# Mutating a minibinder against a Rap1a immunity protein domain

The target was the Rap1a immunity protein domain-containing protein from Bosea sp. BK604.

Target sequence: MRRWLALAGFVAVMVTATSARAEMAAKLWLERYDAAGDGKPVYEIQIRSIENGISWVQASLKTEKTICPPGNLVLQDKQIVSILREASRRNPDIADAPLGAALFYSLRGVFPCDKR

Starting binder sequence: QDEEEQRRAEELARNDPSGREQAAEELASAEGTLAQIESTPPASEEERRRNEKSAAAMRRMIERNRRILQ

The predicted pose of the binder on its target:
């Protein structure tokens, strides 16, 4: 009898939780970046921060990491954007993905770990 | 089909001044990344193979953007 009240509560929570995590798609981000003019540094700080977070998590994964750049590689902001743009051009699924996921897949594509 | 789509996209970019400016920036970025890869001695045969894959990806980006700028 009260199971439908519990289901309604779960659905409401799930909907609000998923809404709170929406990110701009990579294609839209790139379009806004390209149109930003003097505002480009704001976008560059954002994507650098995301790249740093990805690198931090990858380092913590040890043998389970999937992004394997050369030793002390440090990407500049425009190099990060370039990698995202190329991956998005080649793969519509990356272009349509939220920015963080799109950058993750882009970096994995360029710096794969050799797993035979 | 994918090659034809790539050629059409390159043609559109070549005939657009902002597309050529973007290609020049992308070329410089890919060249810089390639140089960083090539200047990093691999610590193992596994790293050498990975670095070669990454360098190949950068060379493809370089070649594409050079075609746009020609």
């Amino acid at each position: 009898m009260r199971r439908w009240l519990a289901l309604a509560g779960f659905v409401a929570v799930m909907v609000t939780a998923t809404s709170a995590r929406a990110e701009m798609a990579a294609k839209l981000w790139l379009e806004r970046y390209d149109a930003a003019g003097d505002g480009k540094p704001v976008y560059e700080i954002q994507i650098r921060s995301i790249e740093n977070g990805i690198s931090w998590v990858q380092a913590s994964l040890k043998t389970e990491k999937t992004i394997c750049p050369p030793g002390n590689l440090v990407l500049q902001d425009k190099q990060i954007v370039s990698i995202l743009r190329e991956a998005s051009r080649r793969n519509p699924d990356i272009a349509d993905a939220p920015l963080g996921a799109a950058l993750f897949y882009s970096l994995r594509g360029v710096f794969p770990c050799d797993k035979r | 089909q994918d090659e034809e789509e790539q050629r059409r996209a390159e043609e559109l970019a070549r005939n657009d001044p902002s597309g050529r400016e973007q290609a020049a920036e992308e070329l410089a970025s890919a060249e810089g990344t390639l140089a960083q890869i090539e200047s990093t001695p691999p610590a193992s045969e596994e790293e050498r193979r990975r670095n070669e894959k990454s360098a190949a990806a950068m060379r493809r980006m370089i070649e594409r953007n050079r075609r746009i700028l020609q």

Every statement about binding, like every structure, came from computation rather than measurement.

## Where the second and third helices met the target

Trial 1 changed the binder's Gln22 to Asp, Gln36 to Asp and Ser54 to Met, and was predicted to be severely damaging. On helix 2, Gln22 had hydrogen-bonded to target Asp34, and Gln36 to target Gln79 and the Val74 backbone. On helix 3, Ser54 had bonded to the backbone of target Val110. The variant could not be placed reliably, so its contacts were unknown. Aspartate is shorter than glutamine and lacks its donor group, while methionine lacks serine's hydroxyl, so any of these bonds may have failed. The starting design remained the parent sequence.

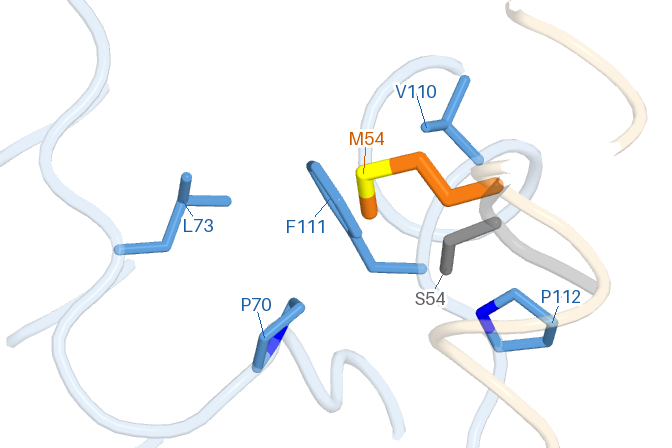
Ser54 to Met, overlaid on the parent pose near target Val110 and Phe111, with the old side chain in gray, the new one in orange and target residues in blue. In every panel, a dashed line is a polar contact in that particular model; the text counts only contacts that most of the models share.

Trial 2 combined Glu26 to Asp, Arg49 to Tyr and Arg64 to Pro, and underperformed the parent sequence in silico. Asp26 kept glutamate's hydrogen bond to target Ser82 and salt bridge to target Arg85, but no longer packed against either. Tyr49 exchanged a salt bridge with target Asp114 for contact with target Arg116. Pro64 lost touch with target Arg89 and, lacking a backbone amide hydrogen, may also have disturbed helix 3.

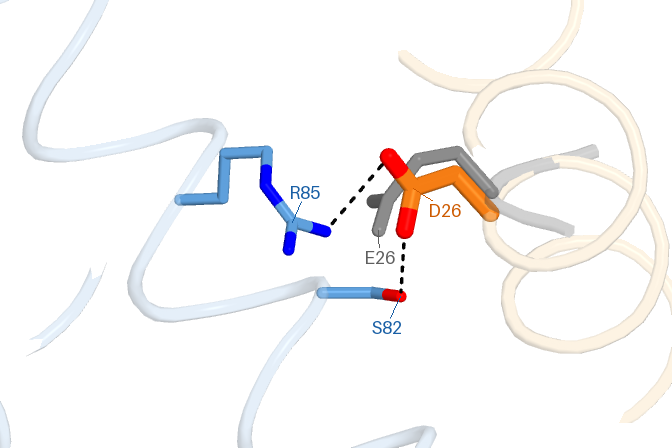
Glu26 to Asp beside target Ser82 and Arg85.

In trial 3, Glu26 to Thr, Arg50 to Phe and Asn51 to Trp were together predicted to weaken binding. Thr26 still touched target Ser82 but made neither the hydrogen bond nor the salt bridge. Phe50 extended its reach from target Cys68 to Cys113 and Asp114, and Trp51 lay against target Pro70 as asparagine had. Binder Ser54 also lost its bond to target Val110. The added aromatic surface apparently did not repay the missing polar contacts.

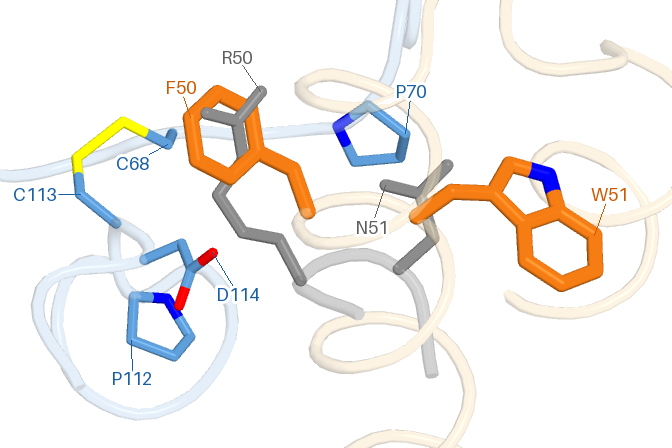
Arg50 to Phe and Asn51 to Trp near target Cys68, Pro70, Cys113 and Asp114.

Trial 4 introduced Thr33 to Asp, Arg49 to Pro and Arg50 to Leu, a set predicted to be very harmful. Thr33 had hydrogen-bonded to target Gln79, while the arginines had met target Asp114 and Cys68. No dependable model of the complex emerged, but a charge in the middle of the interface or a proline in helix 3 could each have been costly.

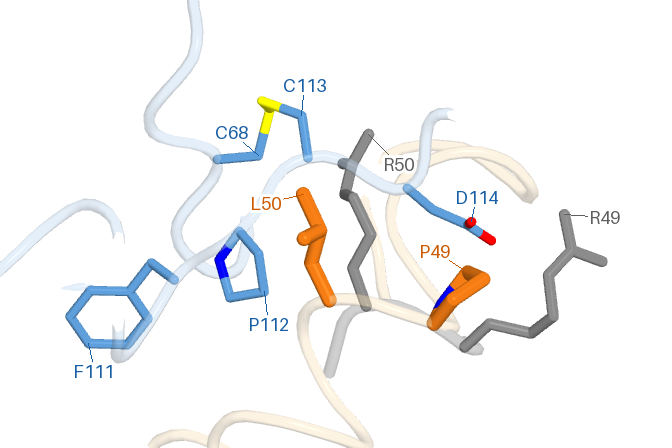
Arg50 to Leu and Arg49 to Pro, overlaid on the parent pose near target Cys68 and Asp114.

Trial 5 changed Glu26 to Gln, Glu46 to Trp and Arg50 to Glu. It underperformed by a wide margin in silico, and its placement was uncertain. Glutamine resembles glutamate in shape but cannot form a salt bridge with target Arg85. Glu46 had only grazed target Asp114, whereas the new acid at position 50 may have been close enough to be repelled by it.

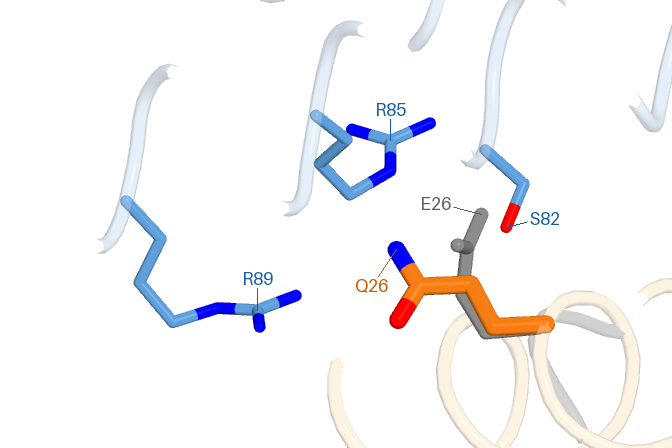
Glu26 to Gln, superimposed on the parent pose with target Ser82, Arg85 and Arg89.

Two charges were reversed in trial 6, Glu26 to Lys and Arg49 to Asp, and binding was predicted to weaken greatly. The original residues had paired with target Arg85 and Asp114, respectively. Both attractions probably became repulsions, although there was no trustworthy structure to confirm this.

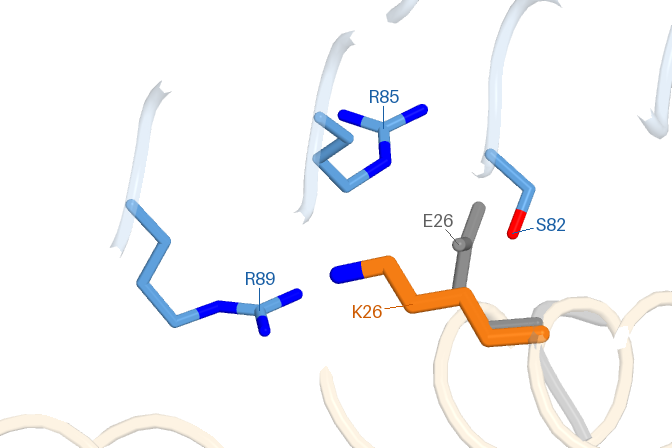
Glu26 to Lys, superimposed on the parent pose with target Ser82, Arg85 and Arg89.

Trial 7 paired Gln22 to Glu with Met61 to Phe and was predicted to be highly damaging. Glu22 would have put an acid where glutamine had bonded to target Asp34. Phe61 replaced a flexible chain that had rested on target Ser82 and Glu86 with a rigid ring. With the binding geometry unresolved, neither mutation could be singled out.

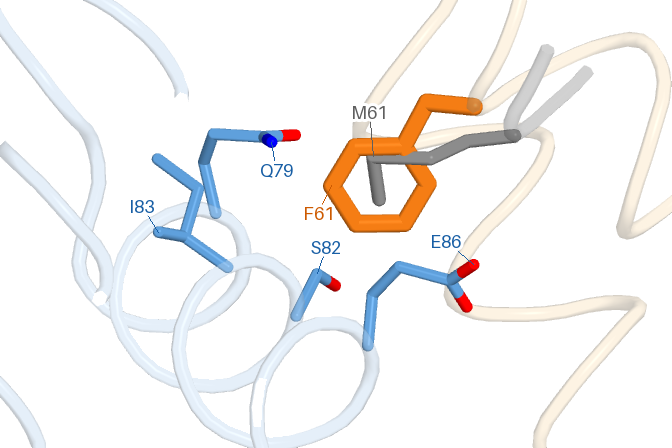
Met61 to Phe near target Gln79, Ser82, Ile83 and Glu86.

Trial 8, comprising Glu26 to Arg, Arg49 to Gln and Arg50 to Phe, underperformed heavily in silico and gave no convincing pose. Arg26 would have faced the like charge of target Arg85, and neutral Gln49 could not preserve the salt bridge to target Asp114. Whether Phe50 kept arginine's contact with target Cys68 was unknown.

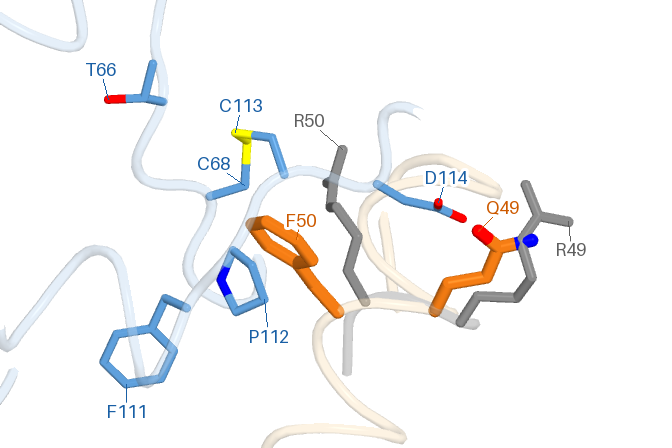
Arg50 to Phe and Arg49 to Gln, overlaid on the parent pose near target Cys68, Cys113 and Asp114.

For trial 9, Gln22 to Trp, Thr33 to Asn and Ser54 to Phe were predicted to weaken binding sharply. The replaced residues had all made hydrogen bonds, to target Asp34, Gln79 and Val110, respectively. The new contacts could not be established, but large rings may have fitted poorly where smaller polar groups had sat.

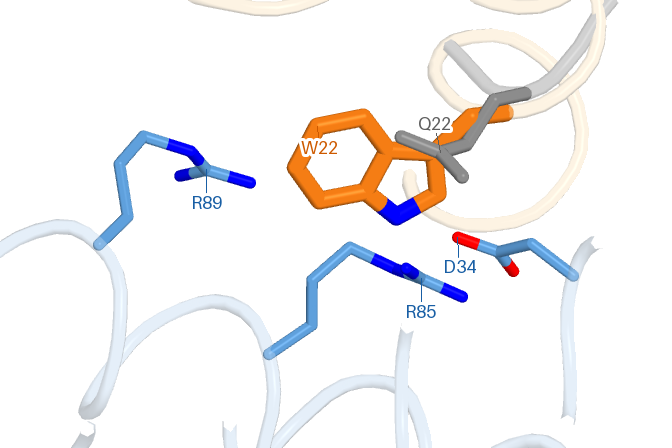
Gln22 to Trp, placed on the parent pose with target Asp34, Arg85 and Arg89.

## The target's Ser82 helix and C-terminal loop

Trial 10 changed Ser29 to Asn and Met61 to Trp. The pair was predicted to be tolerated, with no clear gain, and was not carried forward. Asn29 touched target Lys78 and Ser82 in addition to Gln79. Trp61 kept target Glu86, left Ser82 and reached Ile83 and Val110, while binder Lys53 lost contact with target Pro112. This region seemed to have room for larger side chains without rewarding them.

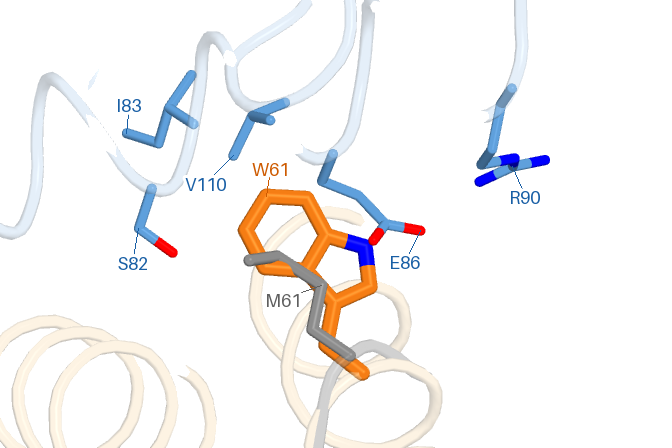
Met61 to Trp among target Ser82, Ile83, Glu86 and Val110.

Trial 11 changed Ala9 to Glu and Glu46 to Asp, and outperformed the parent sequence in silico. Ala9, on helix 1, had made no lasting contact, but the longer, acidic Glu9 formed a salt bridge with target Arg89. Asp46 made no stable contact where glutamate had brushed target Asp114, and binder Lys53 again left target Pro112. The new salt bridge was the likelier source of the gain, although withdrawing an acid from target Asp114 may have contributed. This variant became the parent sequence.

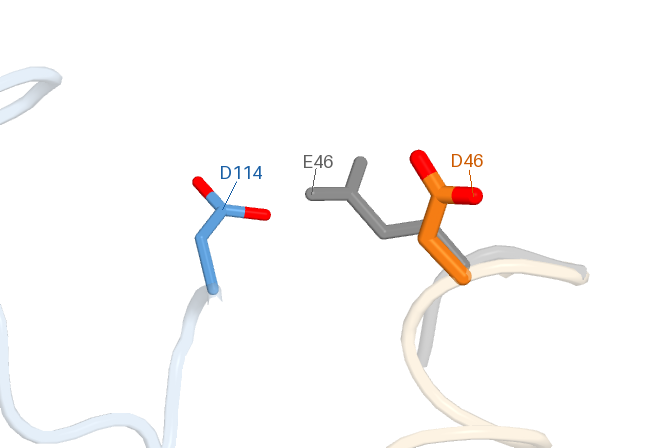
Glu46 to Asp with target Asp114.

In trial 12, Gln22 to Leu, Glu26 to Leu and Arg50 to Tyr were predicted to be strongly harmful. Leucines could not reproduce the polar bonds to target Asp34, Ser82 and Arg85, a plausible cause. Arg50 had lain against target Cys68 and Cys113, but the model was too uncertain to show what tyrosine did there.

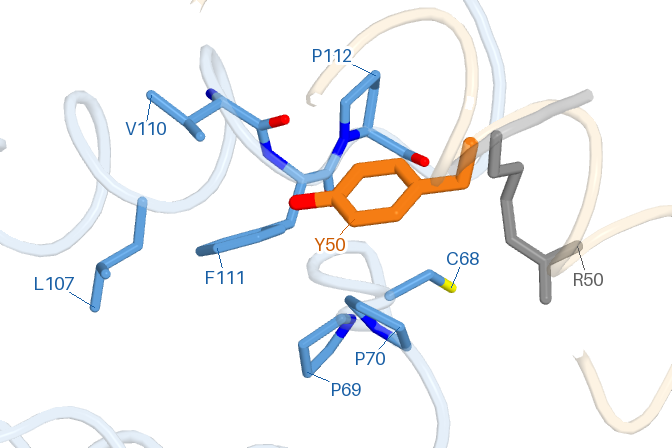
Arg50 to Tyr, overlaid on the parent pose near target Cys68, Pro70 and Phe111.

Trial 13 brought together Glu26 to Tyr, Arg50 to Phe and Met58 to Asn, and greatly underperformed in silico. Tyr26 removed the charge that had paired with target Arg85, Phe50 put a ring where arginine had met the target's cysteines, and Asn58 made a hydrophobic contact with target Val110 less likely. These explanations were tentative, because the variant found no well-defined position.

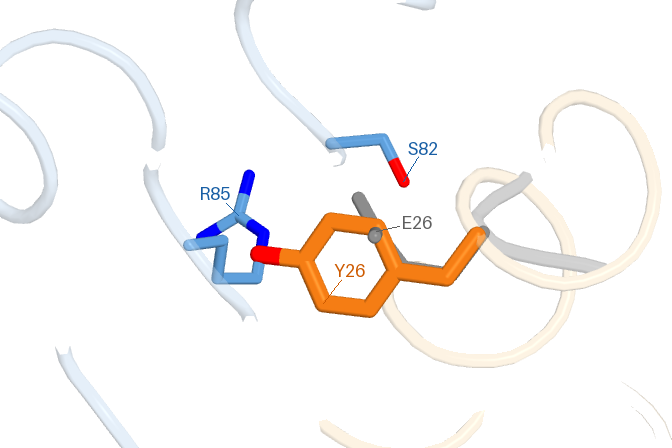
Glu26 to Tyr, placed on the parent pose with target Ser82 and Arg85.

Trial 14 paired Glu26 to Asp with Arg50 to Ser and was predicted to weaken binding severely. As in trial 2, Asp26 kept its polar bonds but lost its packing. Ser50 traded packing against target Cys68 and Cys113 for hydrogen bonds to the backbone of target Pro112 and Asp114, and binder Glu25 gained a salt bridge with target Lys78. Lost packing may have outweighed the new bonds, but the contacts did not readily explain so large a decline.

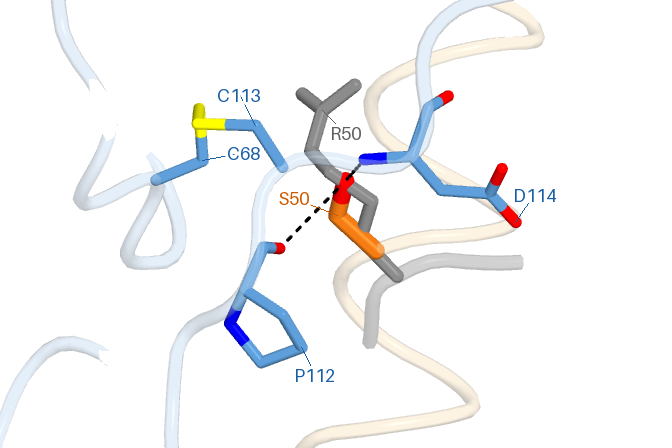
Arg50 to Ser beside target Cys68, Pro112, Cys113 and Asp114.

## The middle of the interface and its charged edges

Trial 15 introduced Gln6 to Glu, Thr33 to Ile and Arg64 to His, a combination predicted to be advantageous. Gln6 had lacked a steady partner, whereas Glu6 joined Glu9 in pairing with target Arg89. His64 hydrogen-bonded to that same arginine, replacing a like charge. Ile33 gave up threonine's hydrogen bond to target Gln79 and nestled against target Leu75, Gln79 and Ile83, a partly hydrophobic patch suited to a nonpolar side chain.

Elsewhere, binder Ser29 gained a hydrogen bond to target Ser82, binder Lys53 returned to target Pro112, and binder Gln36 lost its bond to target Gln79. Better charge matching and better packing were both plausible causes and could not be separated. All three mutations passed into the parent sequence.

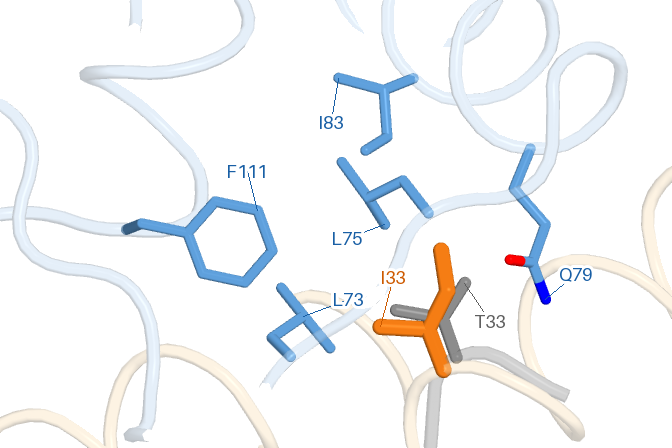
Thr33 to Ile among target Leu73, Leu75, Gln79, Ile83 and Phe111.

Trial 16 changed Glu26 to Ser and Gln36 to Phe, and was predicted to be very damaging. The binder shifted on the target. Ser26 held none of glutamate's contacts, and Phe36 lay against target Ala97, Pro98, Ala101 and Tyr105 instead of Leu73 and Val74. Binder Ile33 lost target Ile83, and binder Lys53 lost its salt bridge to target Asp114. One or both of the original polar residues may have kept helix 2 in register.

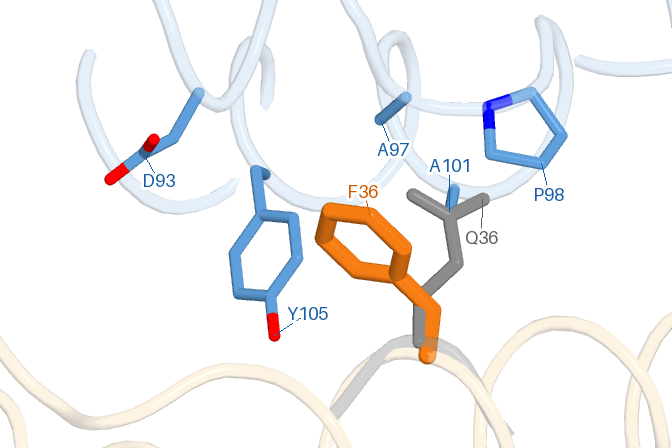
Gln36 to Phe near target Ala97, Pro98, Ala101 and Tyr105, with the old binder overlaid on the new pose.

With Glu26 to Ile and Lys53 to Glu, trial 17 underperformed the parent sequence in silico. Ile26 packed against target Ser82, Arg85 and Glu86 without glutamate's polar bonds, and Glu53 faced target Asp114 with a like charge where lysine had formed a salt bridge. Binder Glu6 also lost its pairing with target Arg89. A new hydrogen bond from binder Asn65 to target Glu86 apparently did not compensate.

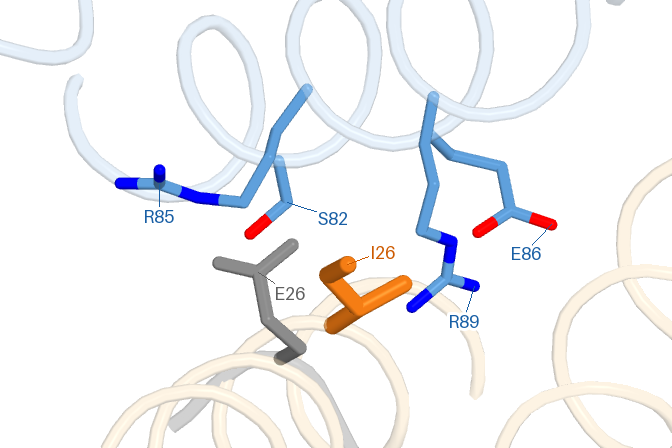
Glu26 to Ile beside target Ser82, Arg85, Glu86 and Arg89.

## The interface as a whole

The best design by prediction came from trial 15. It carried Ala9 to Glu and Glu46 to Asp from trial 11, plus Gln6 to Glu, Thr33 to Ile and Arg64 to His.

Final binder sequence: QDEEEERREEELARNDPSGREQAAEELASAEGILAQIESTPPASEDERRRNEKSAAAMRRMIEHNRRILQ

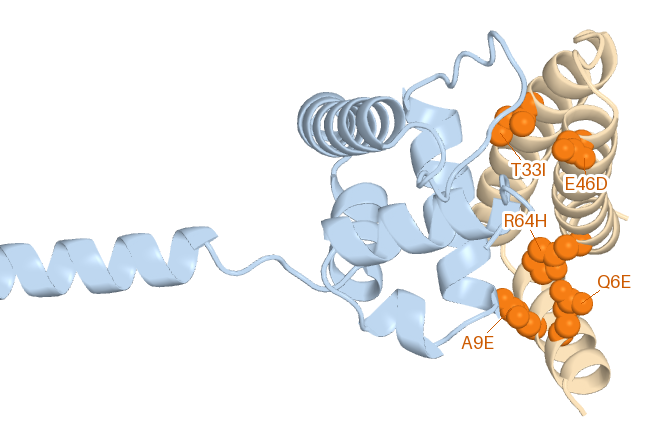
The final complex, with the target in pale blue, the binder in pale orange and side chains that differ from the start as orange spheres.

Because mutations always came in groups, the preferences of individual positions were inferred. Around target Arg89, the predictions favored acids at binder positions 6 and 9 and histidine at 64. On helix 2, they favored a nonpolar residue at 33 against target Leu75 and Ile83, with hydrogen-bonding glutamines at 22 and 36. Glutamate at 26 supplied both the charge and the length to engage target Ser82 and Arg85, and every variant that replaced it underperformed in silico.

On helix 3, the predictions favored Arg50 against the target's cysteines, Lys53 opposite target Asp114, and a small Ser54 and hydrophobic Met58 beside target Val110. Binder positions 29 and 61 accepted asparagine and tryptophan together without predicted benefit. The changes to avoid, on this evidence, were like charges facing target Asp34, Arg85 or Asp114, prolines in helix 3, and bulky hydrophobic replacements for the polar side chains at binder positions 22, 26, 36 and 54.